# Mutational analysis of an antibody Fv designed against a DUF2442 domain-containing protein

The target was a DUF2442 domain-containing protein from Gammaproteobacteria.

Target sequence: MKLKCFEHLEGYRFMLTFENGEIKQADLQELIGAYVAPDALSTARINPEWECLEFNDGMVDIEPKTLYRYATAAESRQAA

Starting Fv, with heavy (H:) and light (L:) chains each numbered sequentially: VH: QVQLVQSGAEVRKPGASVTVSCKTSGYTFTDYAIVWVRQAPGQGLEWMGVILPKHDAPYFAQKFKGRVTLTRDTSTSTVFMELSSLRSDDTAIYYCARRSPSTSDGEVPGAYDFWGQGTLVTVSS VL: DIVMTQSPLSLPVTPGEAASISCRSSQSVLWSPGIYVLDWYLQKPGQSPQLLIYLASNRDTGVPHRFSGSGSGTEFTLKISRVEAEDVGVYYCMQSSLRPTFGQGTKVEIK

Folding the sequences together gives this model.
């Protein structure tokens, strides 16, 4: 499940749009907080070859399936 | 009583694969990341990658992407590192280590507070 | 990747003597204001590495107070005020501000 686009909200929160049309809001701190400093969050981009979310010029990249699974779990917690 | 116990020494030929296990005990497995570090004979430490067991989320050093697979089994509190397409310069002691969690509000990269005993992998023709 | 450079690479010391190990990074290891993600490890002969210092200056639980860390930006120092026989081994610095990398190690030996 590839990432189509994203919007950085505040802190570690992102709005994520996946290739299947789903849109999920997630706090990525547990996933990337030990690897991406707050000042580096503005380096977020979609890798043009792999269509994955990456930071710091690709030094941190998140497998799209991992990101989707994480965001889906976070959305389910909030919906409750 | 935190322990990380690794599987035993392995010998492989070039081109093969090897899997090293790291069984954890004495703490909540899903609360801590597990890192892998190797050390070639007579050489320093080399960071390979990390897995977040809670999220099944691996991250790798660029050198190892495509050759290293990190997996976990939450029912046995065990992490597995598989290195494929082995070469003679992959001969090393492979360590697993536990990354401590952030202790403050902001997430801060943790240090490696507990280490496995190491697993020697020898790759020879 | 951030390159970590230690000096000296070999450090023979007389018991009771002070020792100082330098670690320099190719770029800042600053994470947030006042927080440098620079850790020190000791690997004694035949053993796995063990944590000594985290976040540049904090001793891990049980680490003797003769060990102290300092530094900021790109320059960091580990000091041992009075070297003891049990302090023999290889000392590594490591940064985690980006993808983690280790220094080459400093071998401390009793002369």
């Amino acid at each position: 499940m590839k990432l189509k686009c994203f919007e950085h909200l505040e802190g570690y929160r992102f709005m994520l749009t996946f290739e299947n049309g789903e849109i999920k809001q997630a706090d990525l701190q547990e996933l990337i907080g030990a690897y991406v400093a707050p000042d580096a969050l503005s380096t977020a981009r979609i890798n043009p070859e792999w269509e994955c979310l990456e930071f710091n010029d690709g030094m941190v990249d998140i497998e799209p399936k991992t990101l989707y699974r994480y965001a889906t779990a976070a959305e389910s917690r909030q919906a409750a | 009583q935190v322990q990380l116990v690794q599987s035993g020494a392995e010998v492989r030929k070039p081109g093969a694969s090897v899997t090293v296990s790291c069984k954890t005990s004495g703490y909540t497995f899903t609360d801590y990341a597990i890192v892998w570090v190797r050390q070639a004979p007579g050489q320093g430490l080399e960071w390979m990658g990390v897995i977040l067991p809670k999220h099944d989320a691996p991250y790798f050093a660029q050198k190892f992407k495509g050759r290293v697979t990190l997996t976990r089994d939450t029912s046995t509190s065990t992490v597995f590192m598989e290195l494929s397409s082995l070469r003679s310069d992959d001969t090393a002691i492979y360590y697993c280590a536990r990354r401590s969690p952030s202790t403050s509000d902001g997430e801060v990269p943790g240090a490696y507070d507990f280490w496995g005993q190491g697993t020697l992998v020898t790759v020879s023709s | 990747d951030i390159v970590m450079t230690q000096s000296p690479l070999s450090l023979p010391v007389t018991p009771g003597e002070a020792a100082s190990i330098s670690c320099r990074s190719s770029q800042s290891v600053l994470w947030s204001p006042g927080i440098y993600v620079l850790d020190w490890y000791l690997q004694k002969p035949g053993q796995s590495p063990q944590l000594l210092i985290y976040l540049a200056s904090n001793r891990d639980t049980g680490v003797p107070h003769r060990f102290s860390g300092s530094g900021s930006g790109t320059e960091f120092t580990l000091k041992i005020s009075r070297v003891e026989a049990e302090d023999v081994g290889v000392y590594y610095c490591m940064q985690s501000s980006l993808r983690p990398t280790f220094g080459q190690g400093t071998k401390v030996e009793i002369k």

All structures and binding outcomes described here were predicted by computer, and none was measured.

## 1. Position H:105

Following D to E at position H:105, the target was predicted to be bound about as well as by the starting design, which remained the running best. Neither acidic side chain made a lasting contact from this CDR-H3 position. Elsewhere, H:P109 lost target A34 and L:W31 lost target G33 and P38, at no evident cost.

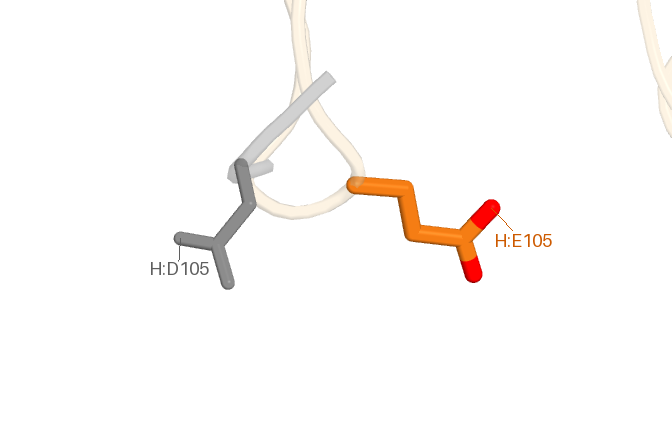
D to E at H:105, with the old binder laid onto the new pose and no target residue near enough to draw (in close-ups, old side chains are gray, new ones orange and target residues blue). Throughout, dashed lines are the polar contacts of just the one model drawn; the text follows the consensus of the predictions, so the two can differ.

## 2. Positions H:109 and L:96

The variant combining P to A at position H:109 with S to D at position L:96 was a far weaker predicted binder than the running best. H:P109 (CDR-H3) had rested against target A34, which L:S96 (CDR-L3) grazed. The variant could not be placed reliably on the target. A looser loop or a charge beside the nonpolar alanine might have been responsible.

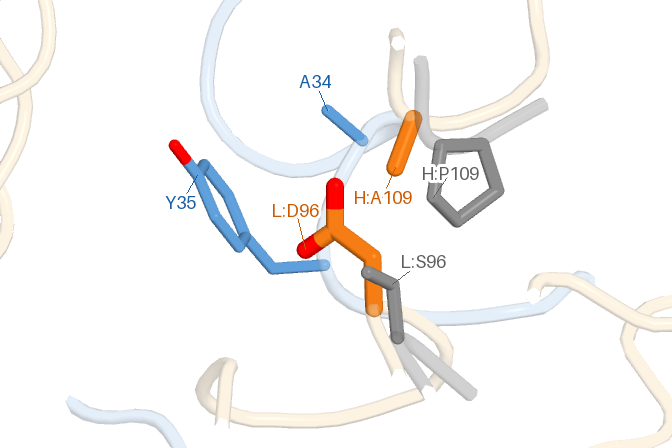
P to A at H:109 and S to D at L:96, with target A34 and Y35.

## 3. Positions H:106 and L:31

The pairing of G to Y at position H:106 and W to F at position L:31 was predicted to be strongly affinity-lowering. L:W31 (CDR-L1) had covered the target from G33 to P38, while H:G106 (CDR-H3) lightly touched target Q29. No dependable complex emerged. Phenylalanine may have covered too little surface, or tyrosine may have crowded the glycine site.

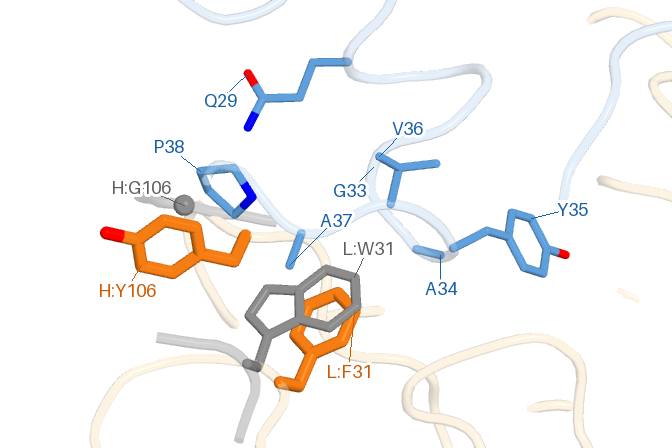
G to Y at H:106 and W to F at L:31, with target Q29 and G33 to P38.

## 4. Positions H:59 and L:98

With Y to F at position H:59 and L to R at position L:98, binding was expected to be much poorer than for the running best. H:Y59 (CDR-H2) had hydrogen-bonded to the target L31 backbone and lain against Y35 and V60. L:L98 (CDR-L3) had contacted target N56 and M59. The variant's binding mode was uncertain, and the missing hydroxyl and the charge near methionine were both plausible causes.

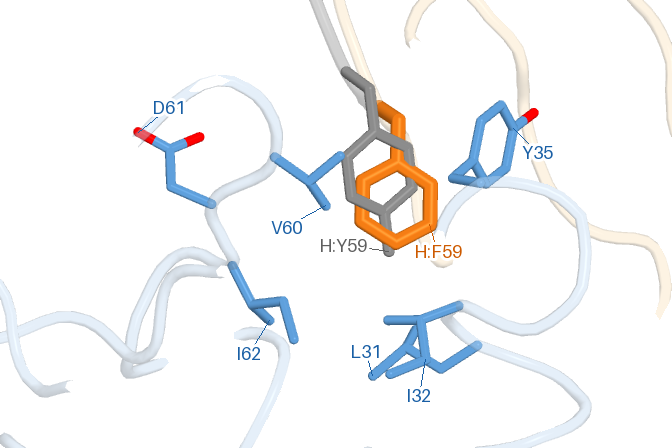
Y to F at H:59, with target L31, I32, Y35 and V60 to I62.

## 5. Positions H:55 and H:58

Together, H to Y at position H:55 and P to R at position H:58 seemed to help predicted binding, and this variant became the running best. Both lay in CDR-H2. H:Y55 kept the histidine's contacts with target E30, R69 and Y70, including the hydrogen bond to E30, and also reached L31. H:R58 formed a salt bridge with target E63, which proline had only brushed. Either gain could have outweighed the contacts lost between H:E107 and target A34 and between L:L98 and target N56.

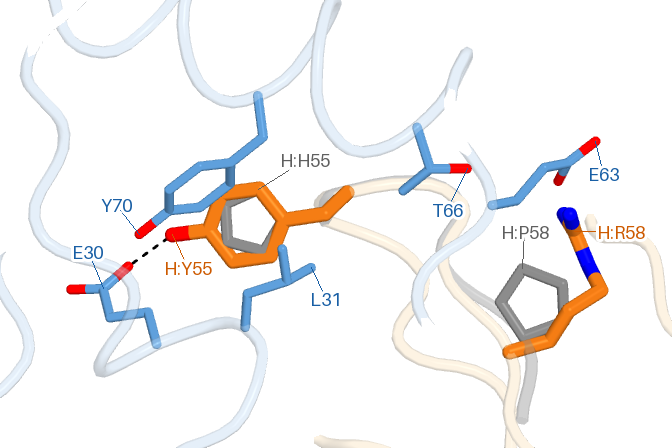
H to Y at H:55 and P to R at H:58, with target E30, L31, E63, T66 and Y70.

## 6. Position H:103

Introducing T to I at position H:103 increased predicted affinity over the running best, and the mutation was carried forward. Threonine at this CDR-H3 position had made no persistent contact, whereas isoleucine leaned against target E30. The larger hydrophobic side chain probably covered the aliphatic part of that glutamate.

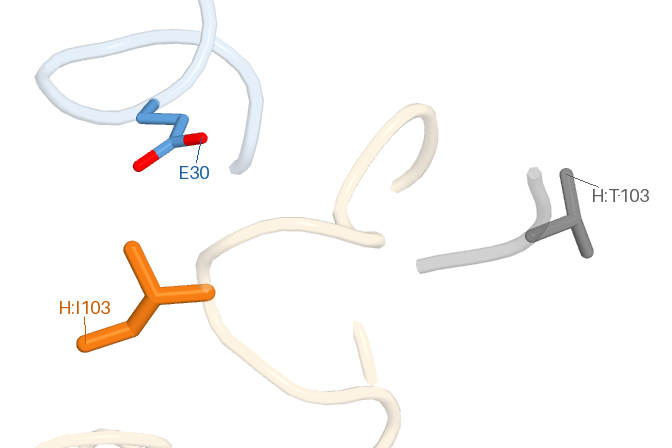
T to I at H:103, with target E30 and the old binder laid onto the new pose.

## 7. Positions H:59 and L:96

Following Y to E at position H:59 and S to Y at position L:96, the target was predicted to be bound far worse than by the running best. No reliable arrangement was found. Glutamate removed the ring that had met target Y35 and V60 and may have been repelled by target D61. Alternatively, tyrosine may have been too bulky beside target A34.

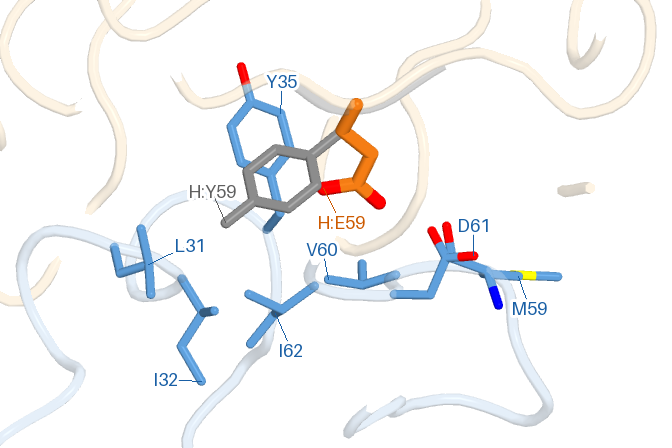
Y to E at H:59, laid onto the earlier pose, with target L31, I32, Y35 and M59 to I62.

## 8. Position L:97

The variant with S to L at position L:97 was about equal to the running best in predicted binding and was not retained. Serine at this CDR-L3 position had no stable contact, and leucine only grazed target A37, presumably burying too little surface to matter.

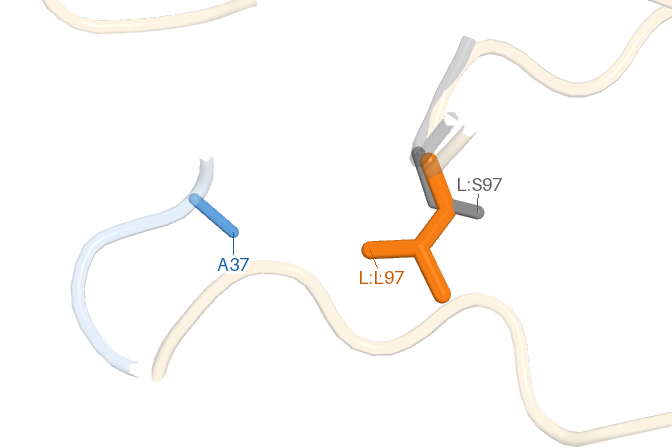
S to L at L:97, with target A37.

## 9. Position H:58

R to I at position H:58 was predicted to be affinity-lowering relative to the running best. Isoleucine made no lasting contact in place of the salt bridge to target E63, and framework residue H:K65 lost its hydrogen bond to the target G58 backbone. This suggested that the arginine's charge and reach had contributed in step 5.

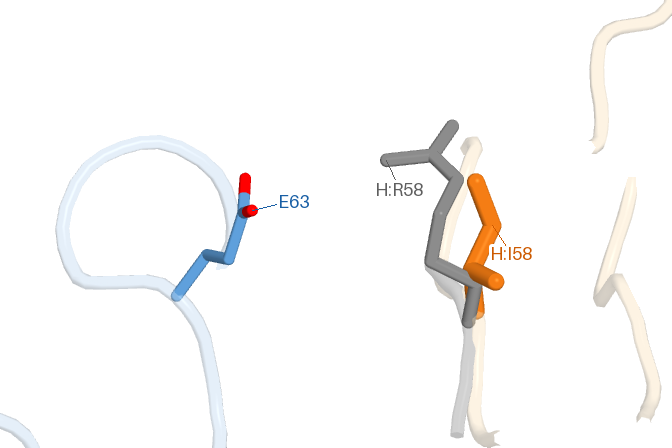
R to I at H:58, with target E63.

## 10. Positions H:109 and L:98

With P to Y at position H:109 and L to K at position L:98, binding was expected to be much poorer than for the running best. Tyrosine failed to keep the proline's contact with target A34. Lysine lay against target M59, whereas leucine in the running best had skimmed N56. Losing the proline or placing a charge against methionine could each have explained the drop.

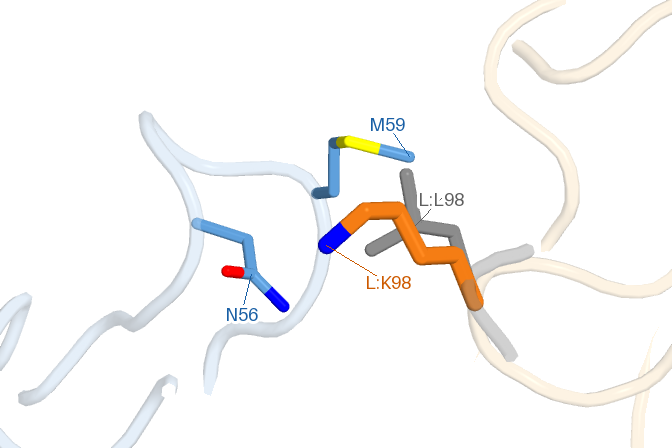
L to K at L:98, with target N56 and M59.

## 11. Positions H:55 and H:104

Combining Y to R at position H:55 with S to R at position H:104 seemed to hurt predicted binding severely relative to the running best. H:Y55 had engaged target E30, L31 and Y70, and H:S104 (CDR-H3) had just reached E30. Although arginine can pair with glutamate, the variant lacked a credible binding mode. Added positive charge apparently did not make up for the lost ring.

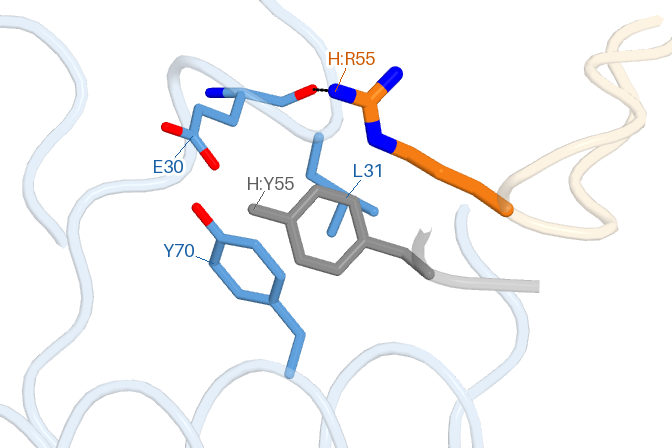
Y to R at H:55, with target E30, L31 and Y70.

## 12. Position H:56

Introducing D to G at position H:56 decreased predicted affinity relative to the running best. The CDR-H2 aspartate had lightly touched target T66 and R69. Glycine kept only the touch on T66, while L:R99 gained contact with target M59. Loss of negative charge near R69, or a more flexible loop, may have been responsible.

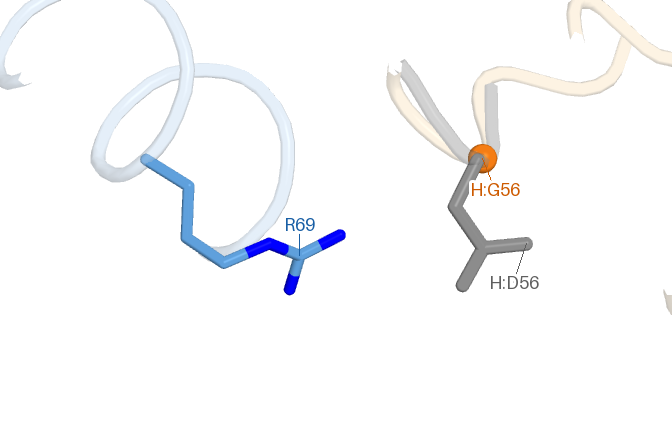
D to G at H:56, with target R69.

## 13. Position H:55

Following Y to A at position H:55, the target was predicted to be bound far worse than by the running best. No trustworthy complex was obtained. Alanine could neither supply the side-chain hydrogen bond to target E30 nor fill the space beside L31 and Y70. This single mutation pointed to the large polar ring as an anchor.

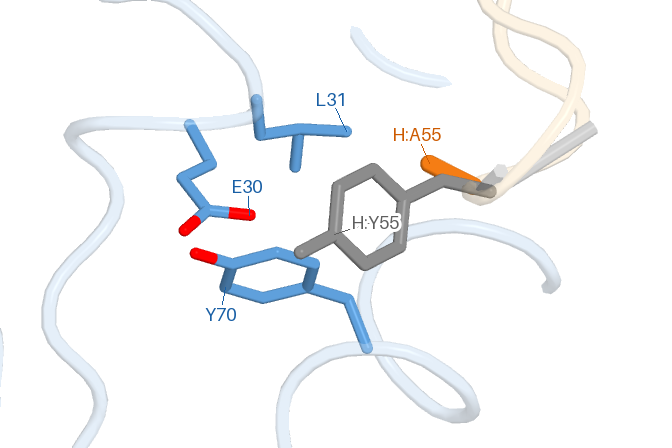
Y to A at H:55, laid onto the earlier pose, with target E30, L31 and Y70.

## 14. Positions H:56 and H:59

The variant combining D to N at position H:56 with Y to D at position H:59 was a far weaker predicted binder than the running best, and its placement was unresolved. It removed a charge near target R69 and replaced the tyrosine bonded to the target L31 backbone with a short acid near D61. Every replacement of H:Y59 fared badly, although each came with a second mutation.

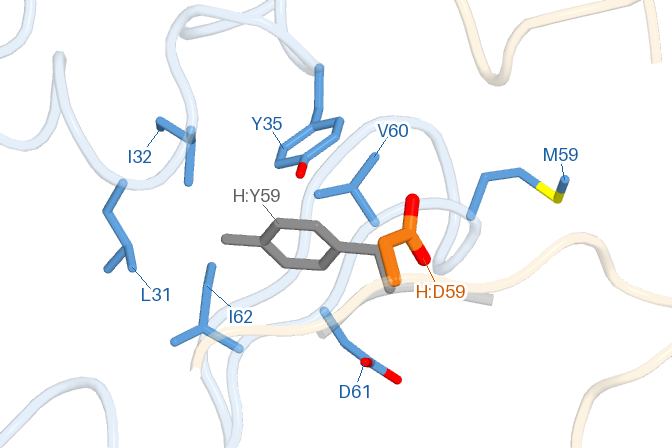
Y to D at H:59, with target L31, I32, Y35 and M59 to I62.

## 15. Positions H:99 and H:105

The pairing of R to E at position H:99 and D to E at position H:105 was predicted to be affinity-enhancing and became the running best. H:E99 (CDR-H3), like the arginine before it, hydrogen-bonded to and lay against target Y35, and H:L52 gained contact with that ring. H:E105 still made no lasting contact. Because it had been neutral in step 1, albeit in an earlier background, H:E99 was the likelier contributor, perhaps as an acceptor for the Y35 hydroxyl.

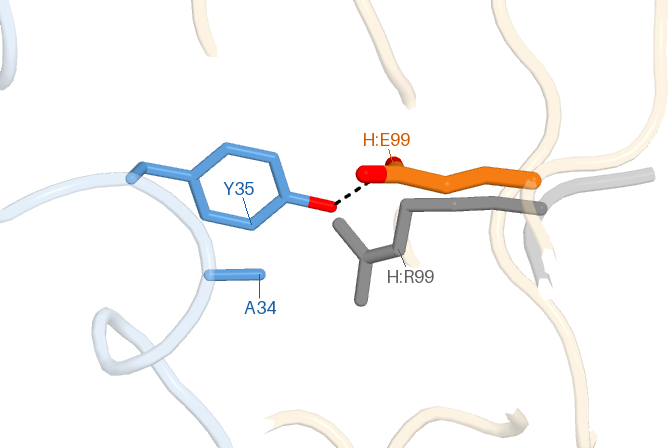
R to E at H:99, with target A34 and Y35.

## 16. Positions H:52 and H:56

With L to H at position H:52 and D to N at position H:56, binding was expected to be much poorer than for the running best. In CDR-H2, histidine added a hydrogen bond to target Y35 but lost the leucine's contact with L31, while asparagine made a backbone hydrogen bond with target T66. L:R99 gained target M59, and H:Y59 lost target D61. The new hydrogen bonds apparently did not offset the loss of hydrophobic contact or of charge near target R69.

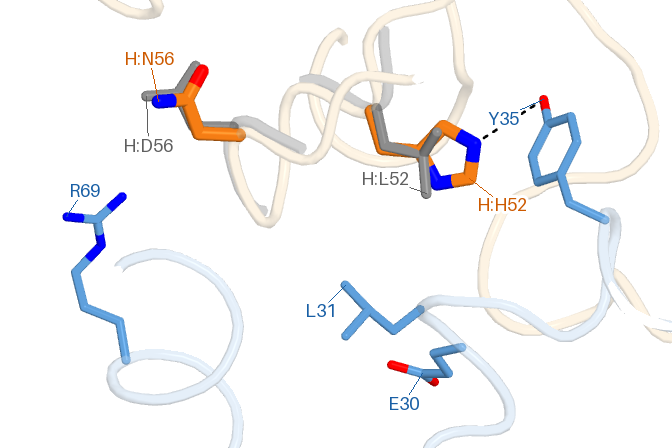
L to H at H:52 and D to N at H:56, with target E30, L31, Y35 and R69.

## 17. Position H:50

V to M at position H:50 seemed to hurt predicted binding severely relative to the running best. Both side chains met target Y35 from CDR-H2. H:D56 gained a salt bridge with target R69 and H:P109 gained contact with A34, but H:E99 no longer lay against Y35 and H:Y59 lost target D61. The longer methionine may have crowded Y35, although these mixed changes did not explain the size of the drop.

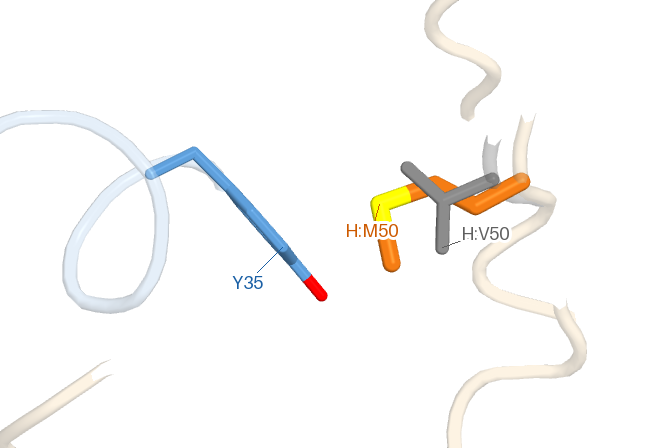
V to M at H:50, with target Y35.

## Final design and target preferences

The best design came from step 15 and was predicted to bind far better than the start, with a confidently modelled interface. It carried H:Y55, H:R58, H:E99, H:I103 and H:E105.

Final sequence: VH: QVQLVQSGAEVRKPGASVTVSCKTSGYTFTDYAIVWVRQAPGQGLEWMGVILPKYDARYFAQKFKGRVTLTRDTSTSTVFMELSSLRSDDTAIYYCARESPSISEGEVPGAYDFWGQGTLVTVSS VL: DIVMTQSPLSLPVTPGEAASISCRSSQSVLWSPGIYVLDWYLQKPGQSPQLLIYLASNRDTGVPHRFSGSGSGTEFTLKISRVEAEDVGVYYCMQSSLRPTFGQGTKVEIK

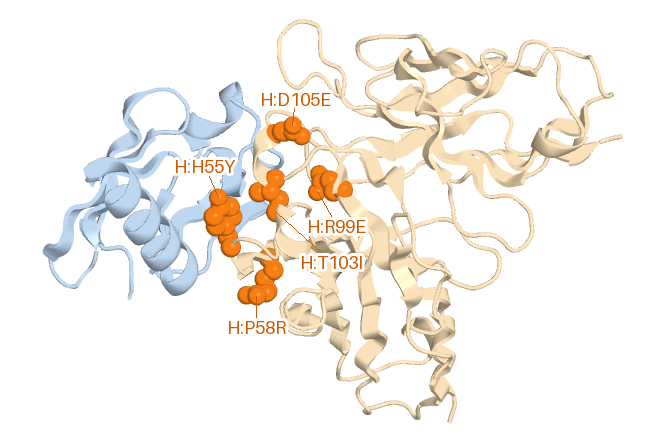
The final complex, with the target pale blue, the binder pale orange and side chains that differ from the start as orange spheres.

The predictions favored enclosing target Y35 with a compact hydrophobic residue at H:50, leucine at H:52, tyrosine at H:59 and a hydrogen-bonding glutamate at H:99. The broad ring of L:W31 covered target A34 to P38, and L:L98 met M59. Around target E30 and L31, they favored a polar aromatic at H:55 and a hydrophobic side chain at H:103. Target E30, E63 and D61 paired with basic residues at H:54, H:58 and H:65, respectively, and aspartate was preferred at H:56, near target R69.

Single mutations argued against lengthening H:50, truncating H:55 or H:56, and making H:58 hydrophobic. Paired mutations suggested, less firmly, avoiding replacement of H:L52, H:Y59, H:P109 or L:W31, positive charge at L:98, and acidic or bulky residues at L:96.